# An antibody Fv against AP-1 complex subunit gamma-1

The target was AP-1 complex subunit gamma-1 isoform X1, from *Zeugodacus cucurbitae*.

Target sequence, possibly a single domain: MDRNPQGPILTVLNKNDLLVQLVPVRRNDHLQIFMTTTNNSPTTLEEYICQAAVPRAFSLQMLSPSAMVLPPGGVITQELRVVSTSNAILRMRLRILYTVDGQLVVEQTEVTGFPDAALE

Starting Fv, numbered sequentially along each chain: VH: QVQLVQSGAEVRKPGASVKVSCKASGYTFTDYIMHWVRQAPGQGLEWMGWIIPENGETKYAQKFEGWVTMTRDTSISTVYMELSRSRSDDTAVYYCARVTSPLGPGVTVSDGMGVWGQGTAVTVSS VL: QSALTQPPSVSVAPGQTATITCGGNNIGKKIIDWFQQKPGQAPVLVVYEFGNRASGIPERFSDSNSGTTATLTISRVEAGDEADYYCQVNNYNEDTRVFGGGTKLTVL

In silico complex, binder last:
């Protein structure tokens, strides 16, 4: 069974030693997106949350992240699924939230470069 | 009910400071980003900046850097915007505006400025 | 903050379709919000973040972006739609926003 996606890797945030990457994979009836968040800092990140927004022409489902605590060198994985109702080009806004030493950090980015999410 | 209630009209002479407040109710104050927008008489809307009430982080439009200070008091669910040295061309109505979706788990469809205060008229004249 | 170009006014007959444009560099790649403002009132969010309609906004309000132009479309215009309309760019990578100059919609 092929469980290793073969989409282009999109680096969507690389800041404060936090690396967020998306790997989109075209499926028959949706776009599957594998998100990884890697903590390259020496500190533990807590209360990890990802928020996302997509255009109205798309439907977004966010599955649960693998964890909400991210120790140094740790990785959180999270799957997103996108279904298109039109031929629009997918764009996504991401917001990553976490706590370091009791202080909230908020990071935002816009993501482009997705393959076509339109259904056949 | 979600409300943003702003302080009353202000009149100042040029060079004086002015501080406008925006009191939030009906929601968890620290969960939402708050923006400030102004509108000079007969003019369009001008974005001034935002504050994250939970941590106090701010961002200002470049023209307001060094002139405007945004703060909050989480104990009374209130944000503030202060002009440190007002000029006559700072005469405007000043609005606070909250984003529509909270900072938190799950999908968000909105970072639009969906909830607005009633506005505070600030007049700066000699 | 006049980097976004809107026509100063648009006139339309009741029942017809109004289009309000917002021009700027790379606008088709940017997130655009639209606001309605009636005299003496605070602005009201109409369409935001990739074409989502705000609560209470009828389906006859829609938007589109391409190239250098964003467009707010109001079909079956009613007298109550007479207002000023502003576009706003959300620059998430820079954590900033910019309003257009505004368009006065007159319903004749």
């Amino acid at each position: 069974m092929d469980r290793n996606p073969q989409g282009p890797i999109l680096t969507v945030l690389n800041k404060n030693d936090l690396l967020v990457q998306l790997v989109p994979v075209r499926r028959n009836d949706h776009l599957q997106i594998f998100m990884t968040t890697t903590n390259n800092s020496p500190t533990t990140l807590e209360e990890y949350i990802c928020q996302a927004a997509v255009p109205r022409a798309f439907s977004l489902q966010m599955l649960s992240p693998s964890a909400m605590v991210l120790p140094p060198g740790g990785v959180i994985t999270q799957e997103l699924r996108v279904v298109s109702t039109s031929n629009a080009i997918l764009r996504m806004r991401l917001r990553i939230l976490y706590t370091v030493d009791g202080q909230l950090v908020v990071e935002q980015t816009e993501v482009t470069g997705f393959p076509d999410a339109a259904l056949e | 009910q979600v409300q943003l209630v702003q302080s009353g009209a202000e009149v100042r002479k040029p060079g004086a400071s002015v501080k406008v407040s925006c009191k939030a109710s009906g929601y968890t104050f620290t969960d939402y980003i708050m923006h400030w927008v102004r509108q000079a008489p007969g003019q369009g809307l001008e974005w001034m900046g935002w504050i994250i009430p939970e941590n106090g982080e701010t961002k200002y439009a470049q023209k307001f850097e060094g002139w405007v200070t945004m703060t909050r008091d989480t104990s009374i669910s209130t944000v503030y915007m202060e002009l440190s040295r007002s000029r006559s061309d700072d005469t405007a109505v000043y609005y606070c505006a909250r984003v529509t979706s909270p900072l938190g788990p799950g999908v968000t469809v909105s970072d639009g400025m969906g909830v607005w205060g009633q506005g505070t008229a600030v007049t700066v004249s000699s | 903050q006049s980097a976004l170009t809107q026509p100063p006014s648009v006139s339309v007959a009741p029942g017809q379709t109004a289009t309000i444009t917002c021009g700027g560099n790379n606008i088709g790649k940017k997130i655009i919000d639209w606001f309605q403002q009636k005299p003496g009132q605070a602005p009201v969010l109409v369409v935001y973040e990739f074409g989502n309609r705000a609560s209470g906004i009828p389906e006859r309000f829609s938007d589109s972006n391409s190239g250098t132009t964003a467009t707010l479309t109001i079909s079956r215009v009613e007298a109550g739609d007479e207002a000023d309309y502003y576009c706003q760019v959300n620059n998430y990578n820079e954590d900033t926003r910019v309003f257009g100059g505004g368009t006065k919609l007159t319903v004749l």

All structures and binding outcomes described here were computed by a model, and none was measured.

## The CDR-H3 loop and its neighbours

Trial 1 combined H:T108G, H:V109I and L:K29E, and predicted affinity was higher. (H: and L: mark the binder's heavy and light chains; unprefixed residues belong to the target.) H:Val109, in CDR-H3, had only grazed Ala53. The slightly larger isoleucine nestled against Gln51, Ala52, Ala53, Arg93 and Arg95, and its backbone hydrogen-bonded to that of Ala52. H:Gly108 gave up the threonine's packing on Gln51, and H:Val107 stopped resting on Met62. In CDR-L1, L:Glu29 kept a backbone hydrogen bond to Arg91 despite the charge reversal. The isoleucine's fit was a plausible source of the gain, though it was not tested alone. All three substitutions entered the incumbent, the best design so far and the basis for the next comparison.

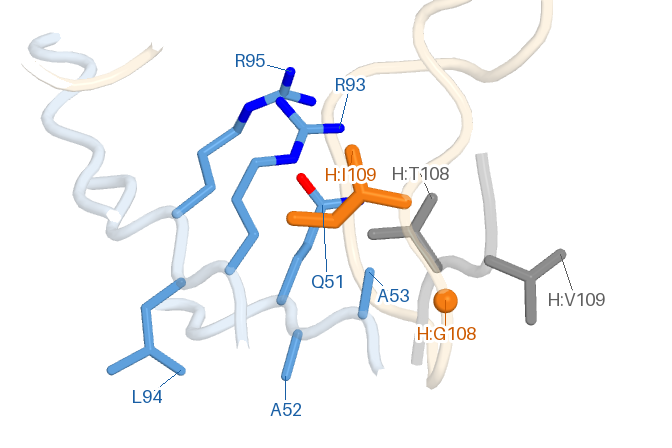
H:V109I and H:T108G near Gln51, Ala52, Ala53, Arg93 and Arg95, with old side chains in gray, new ones in orange and target residues in blue. In every panel, a dashed line is a polar contact in that particular model; some don't hold up in repeat predictions, and the text doesn't count them.

Trial 2 paired H:G106Q with H:D111L, and the design was far less likely to bind, by the model. H:Asp111 had formed salt bridges with Arg93 and Arg95, which leucine cannot make, while H:Gly106 had skimmed Cys50, Gln51 and Met62. The variant could not be placed reliably on the target, so lost charge pairing or a crowded loop could only be inferred.

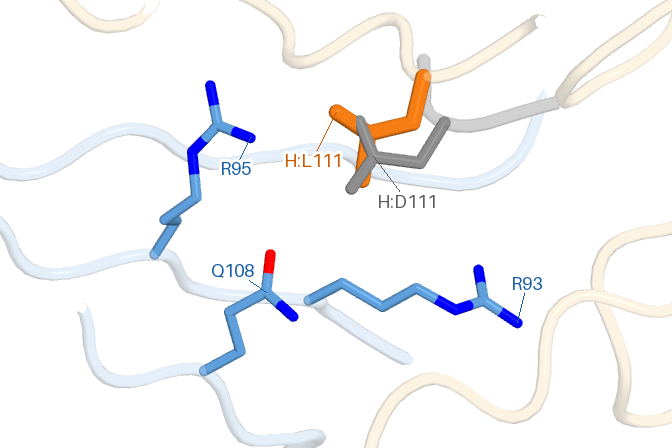
H:D111L beside Arg93, Arg95 and Gln108.

With H:S110N, L:F50P and L:N52I in trial 3, the modelled interaction got much weaker. The ring of L:Phe50, in CDR-L2, had covered Ala53, Val54, Pro55 and Arg91, whereas the other two residues had made only glancing contact. No trustworthy complex emerged, but proline offers less surface and constrains the backbone, making it a natural suspect.

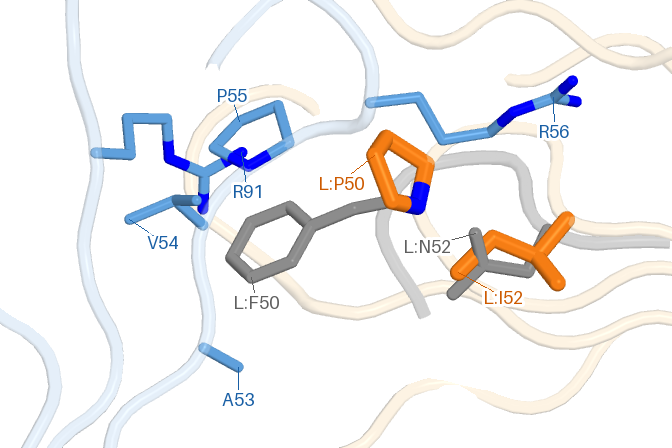
L:F50P and L:N52I laid onto the incumbent's pose, near Ala53, Val54, Pro55, Arg56 and Arg91.

## CDR-H2 and the light-chain contacts

Trial 4 introduced H:I52V and L:Y92R, and predicted affinity was far lower. H:Ile52, in CDR-H2, had leaned on Val106. L:Tyr92, in CDR-L3, had lain against Arg93, Gln108 and Glu110, with a backbone hydrogen bond to the last. The new arrangement was uncertain, but replacing a ring with a positive charge beside Arg93 may have caused repulsion, and valine may have fallen short of Val106.

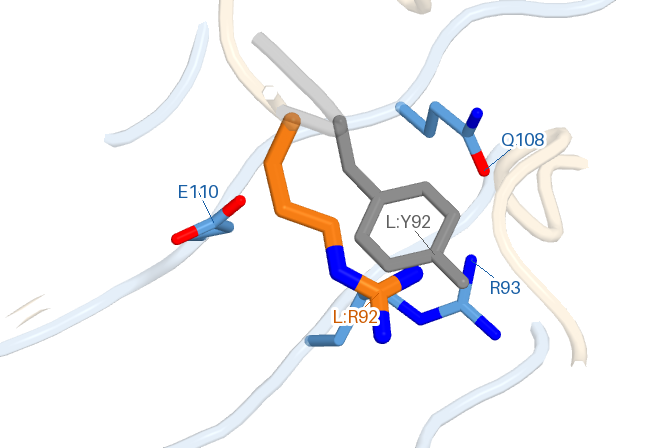
L:Y92R superimposed on the incumbent's pose, with Arg93, Gln108 and Glu110.

Trial 5 introduced H:E54Q and H:V99I, and the modelled interaction got stronger. H:Gln54 rested on Leu104 as the glutamate had, but without a charge, which may have suited that nonpolar neighbour. In CDR-H3, H:Ile99 just reached Arg95, where valine had made no lasting contact, and elsewhere L:Glu49 gained packing against Arg93. These modest shifts did not reveal which substitution mattered. Both were carried forward.

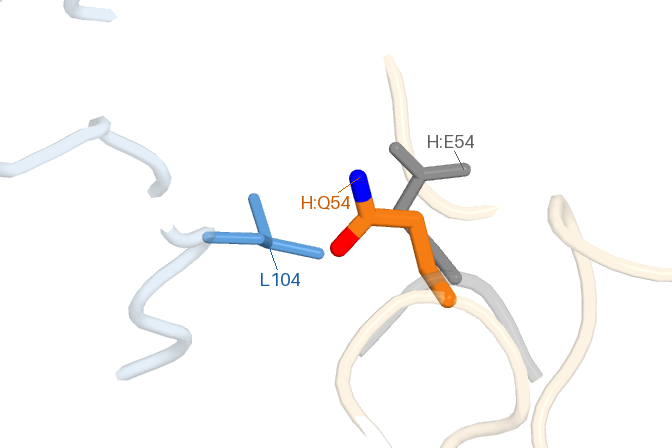
H:E54Q next to Leu104.

After H:L103G and L:G51S in trial 6, the model rated binding far less likely. H:Leu103 had pressed against Arg95, and glycine left no side chain to do so. L:Gly51 had hydrogen-bonded to Arg56 through its backbone, in a conformation that serine might have disfavored. Without a dependable structure, either explanation remained possible.

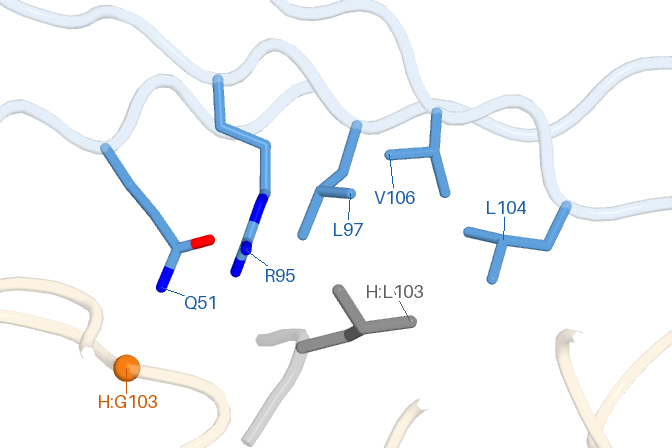
H:L103G laid onto the incumbent's pose, among Arg95, Leu97 and Val106.

Trial 7, carrying L:F50Y and L:N93L, had lower predicted affinity. L:Tyr50 stayed against Val54 and Pro55 and hydrogen-bonded to Glu110, but no longer covered Ala53 or Arg91. L:Asn93 had hydrogen-bonded to Thr109 and the backbone of Glu110; leucine, lacking a polar side chain, found no stable partner. Contacts from L:Lys30 to Arg91 and L:Ile31 to Glu110 also went, as did the packing of L:Glu49 on Arg93. The new bond apparently did not repay these losses.

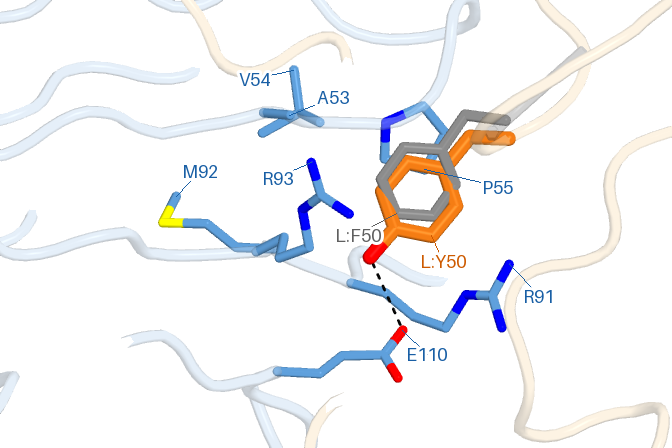
L:F50Y with Ala53, Val54, Pro55, Arg91 and Glu110.

## The acidic residues facing Arg93 and Arg95

In trial 8, H:D111E and L:N93S made the modelled interaction much weaker. Glutamate preserved the charge that H:Asp111 had presented to Arg93 and Arg95, but its extra methylene may have misplaced the carboxylate. Serine, meanwhile, may have been too short for the asparagine's bonds to Thr109 and Glu110. The model offered no reliable geometry to check either idea.

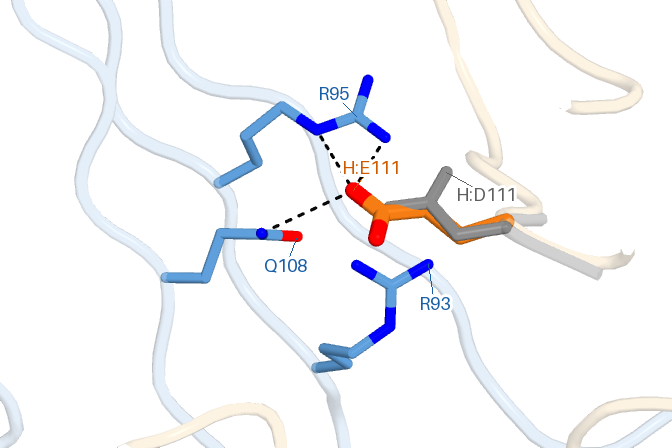
H:D111E near Arg93, Arg95 and Gln108.

Trial 9 brought H:I99Q and L:E49D, and predicted affinity was lower. H:Gln99 brushed Arg95 much as isoleucine had. The shorter L:Asp49 retained the salt bridge to Arg93 but lost the packing against it, and L:Tyr92 lost its backbone bond to Glu110. New contacts elsewhere, including H:Ile109 with Leu94, evidently did not compensate. Side-chain length may have mattered here as well as charge.

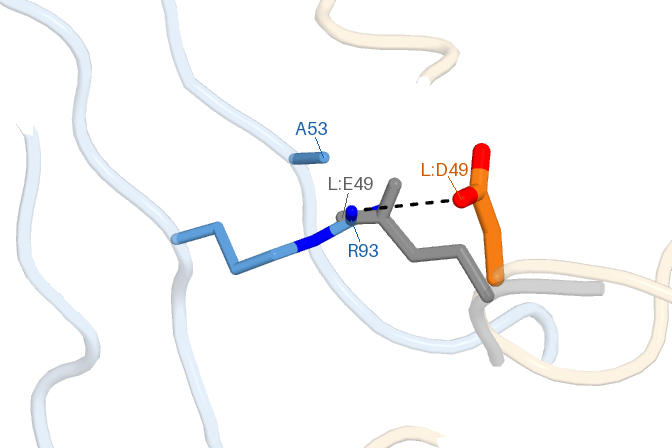
L:E49D alongside Ala53 and Arg93.

With H:G104I, L:E49Y and L:N52L, the design in trial 10 was much less likely to bind, by the model. H:Ile104 kept the glycine's backbone bond to Gln51, and L:Leu52 remained at the fringe of Arg56. L:Tyr49, however, settled on Ala53 in place of the glutamate's salt bridge to Arg93, and H:Asp111 lost its own bridge to that arginine. Leaving Arg93 without these acidic partners was probably costly, although CDR-L1 contacts with Arg91 and Glu110 disappeared too.

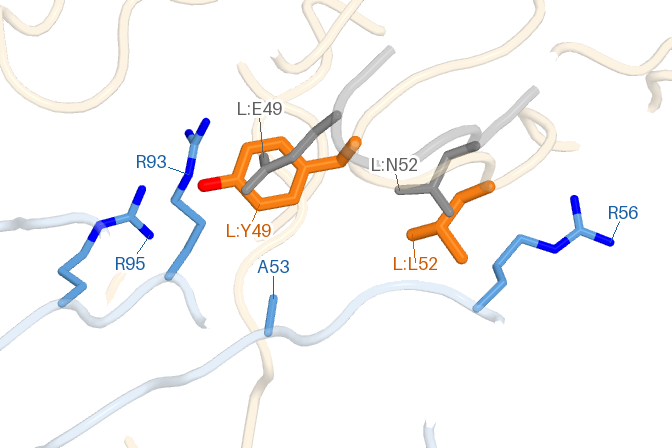
L:E49Y and L:N52L with Ala53, Arg56, Arg93 and Arg95.

## The nonpolar surfaces at Leu104 and Pro55

Trial 11 combined H:Q54L and H:I99L, and predicted affinity was far lower. H:Leu54 still lay against Leu104, H:Leu99 lost the faint contact with Arg95, and the backbone bond from L:Tyr92 to Glu110 vanished. The contacts did not explain so large a drop.

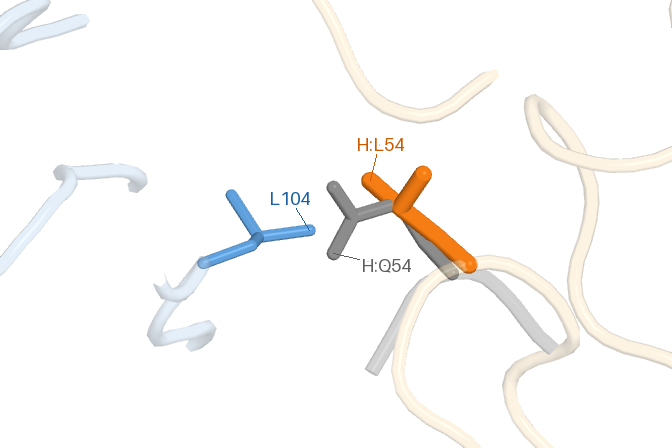
H:Q54L beside Leu104.

Trial 12 combined H:G104A and L:F50W, and predicted affinity was higher. L:Trp50 held the phenylalanine's footprint on Ala53, Val54, Pro55 and Arg91 and extended it to Met92 and Arg93, while its backbone hydrogen-bonded to that of Arg56. H:Ala104 preserved the backbone bond to Gln51, although L:Lys30 lost its bond to Arg91. The broader indole ring seemed to fill this patch better, but a contribution from alanine could not be excluded. Both substitutions joined the incumbent.

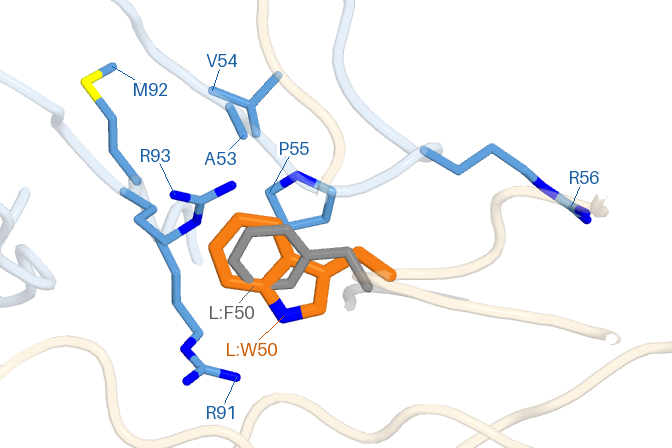
L:F50W among Ala53, Val54, Pro55, Arg56, Arg91, Met92 and Arg93.

## H:Leu103 and the surrounding loops

Trial 13 made the substitutions H:N55R, H:L103I and H:P105Y, and the modelled interaction got weaker. H:Arg55 traded a hydrogen bond with the Leu104 backbone for one with the Gly102 backbone, adding a salt bridge to Glu47 and packing on Leu104. H:Tyr105 met Ser64, Pro65 and Met68 instead of the proline's partner, Ile49. Yet where H:Leu103 had spanned Arg95, Leu97 and Val106, isoleucine reached only Leu97. H:Ile52 also left Val106, and H:Gln54 left Leu104. The new peripheral contacts appeared to be worth less than the packing they replaced.

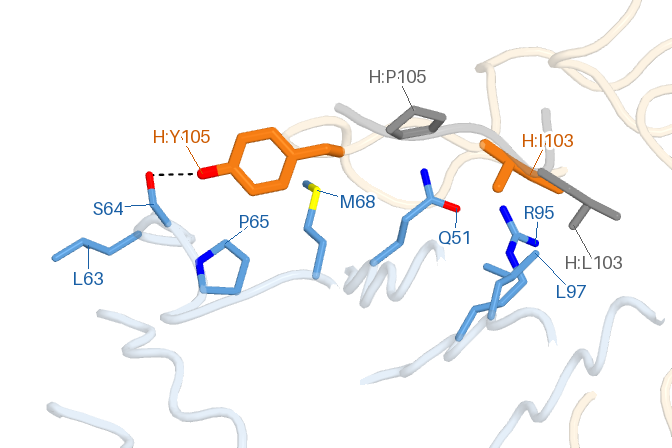
H:L103I and H:P105Y near Ser64, Pro65, Met68, Arg95 and Leu97.

In trial 14, H:L103M, H:V107D and H:S110E left the design less likely to bind, by the model. Methionine kept Arg95 and Leu97 but missed Val106. Neither new acid found a salt bridge: H:Asp107 skimmed Ala52 and Met62 rather than Gln51, and H:Glu110 lost the serine's light touch on Arg93. Despite some gains elsewhere, L:Ile31 stopped packing against the target's Glu110 and L:Tyr92 lost its bond there. Reduced packing and unpaired charges could both have contributed.

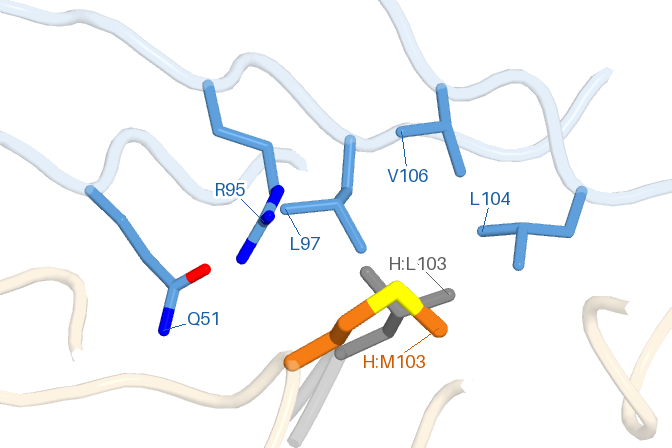
H:L103M with Arg95, Leu97 and Val106.

Trial 15 brought together H:L103W, H:D111N and L:R53G, and predicted affinity was much lower. Removing L:Arg53 should have eased repulsion from nearby Arg56. However, neutral asparagine could not reproduce the salt bridges to Arg93 and Arg95, and tryptophan may have been too bulky for the leucine's place on Arg95, Leu97 and Val106. This remained conjecture, as the model did not settle on a binding mode.

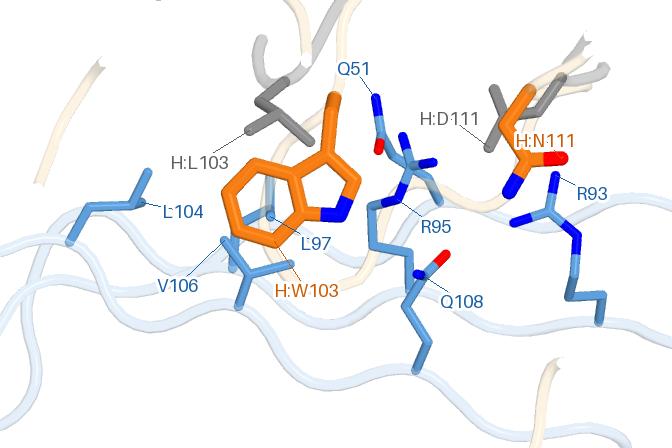
H:L103W and H:D111N overlaid on the incumbent's pose, with Arg93, Arg95, Leu97 and Val106.

With H:P102M, L:G51Y and L:N90D in trial 16, the modelled interaction got weaker. H:Met102 kept the backbone bond to Gln51. L:Tyr51 gained packing and a backbone bond with Arg56, which glycine had by then only grazed. L:Asp90, replacing an asparagine at the edge of Glu110, formed a salt bridge with Arg93, but H:Asp111 lost its bridge and packing there, and H:Leu103 slipped off Val106. The new acid may simply have competed for an arginine that already had partners.

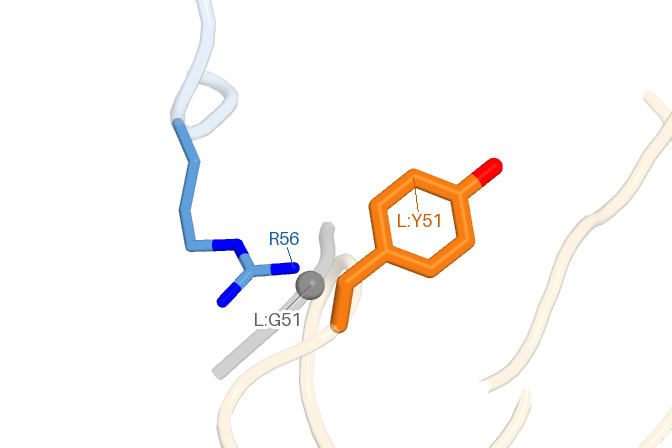
L:G51Y next to Arg56.

## The interface as a whole

The best design was the incumbent from trial 12, carrying H:E54Q, H:V99I, H:G104A, H:T108G, H:V109I, L:K29E and L:F50W. Its predicted affinity was far higher than that of the starting Fv, and its interface was modelled with confidence.

Final sequence: VH: QVQLVQSGAEVRKPGASVKVSCKASGYTFTDYIMHWVRQAPGQGLEWMGWIIPQNGETKYAQKFEGWVTMTRDTSISTVYMELSRSRSDDTAVYYCARITSPLAPGVGISDGMGVWGQGTAVTVSS VL: QSALTQPPSVSVAPGQTATITCGGNNIGEKIIDWFQQKPGQAPVLVVYEWGNRASGIPERFSDSNSGTTATLTISRVEAGDEADYYCQVNNYNEDTRVFGGGTKLTVL

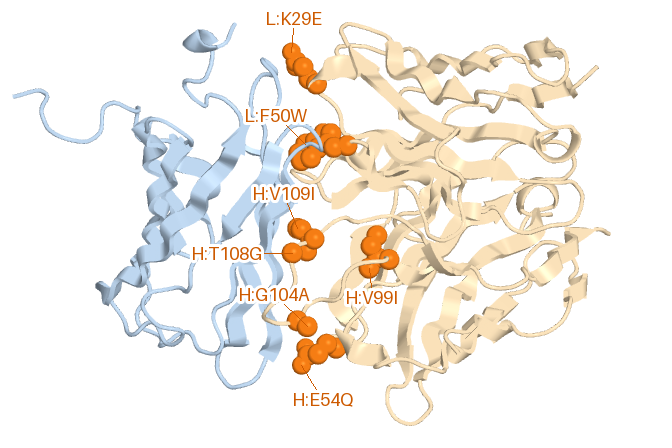
The whole final complex, with the target in pale blue, the binder in pale orange and side chains that differ from the start as orange spheres.

Because substitutions always came in groups, the preferences at single positions were inferences. The predictions favored a binder that surrounded the target's Arg93 and Arg95 with both charge and packing: aspartate at H:111 and glutamate at L:49 for salt bridges, with isoleucine at H:109 and tyrosine at L:92 lying alongside. They also favored a broad aromatic, tryptophan, at L:50 over the Ala53 to Pro55 patch, and aliphatic side chains on Val106, with isoleucine at H:52 and a leucine at H:103 that also reached Arg95 and Leu97. Glutamine suited H:54 beside Leu104, asparagine at L:93 supplied hydrogen bonds to Thr109 and Glu110, and the backbone at H:102 and H:104 held Gln51.

The predictions disfavored designs that neutralized or resized the acids at H:111 and L:49, removed the rings at L:50 or L:92, or replaced H:Leu103 or L:Asn93. Above all, they favored extending existing packing over adding salt bridges or peripheral contacts at the expense of the hold on Arg93, Arg95 and Val106.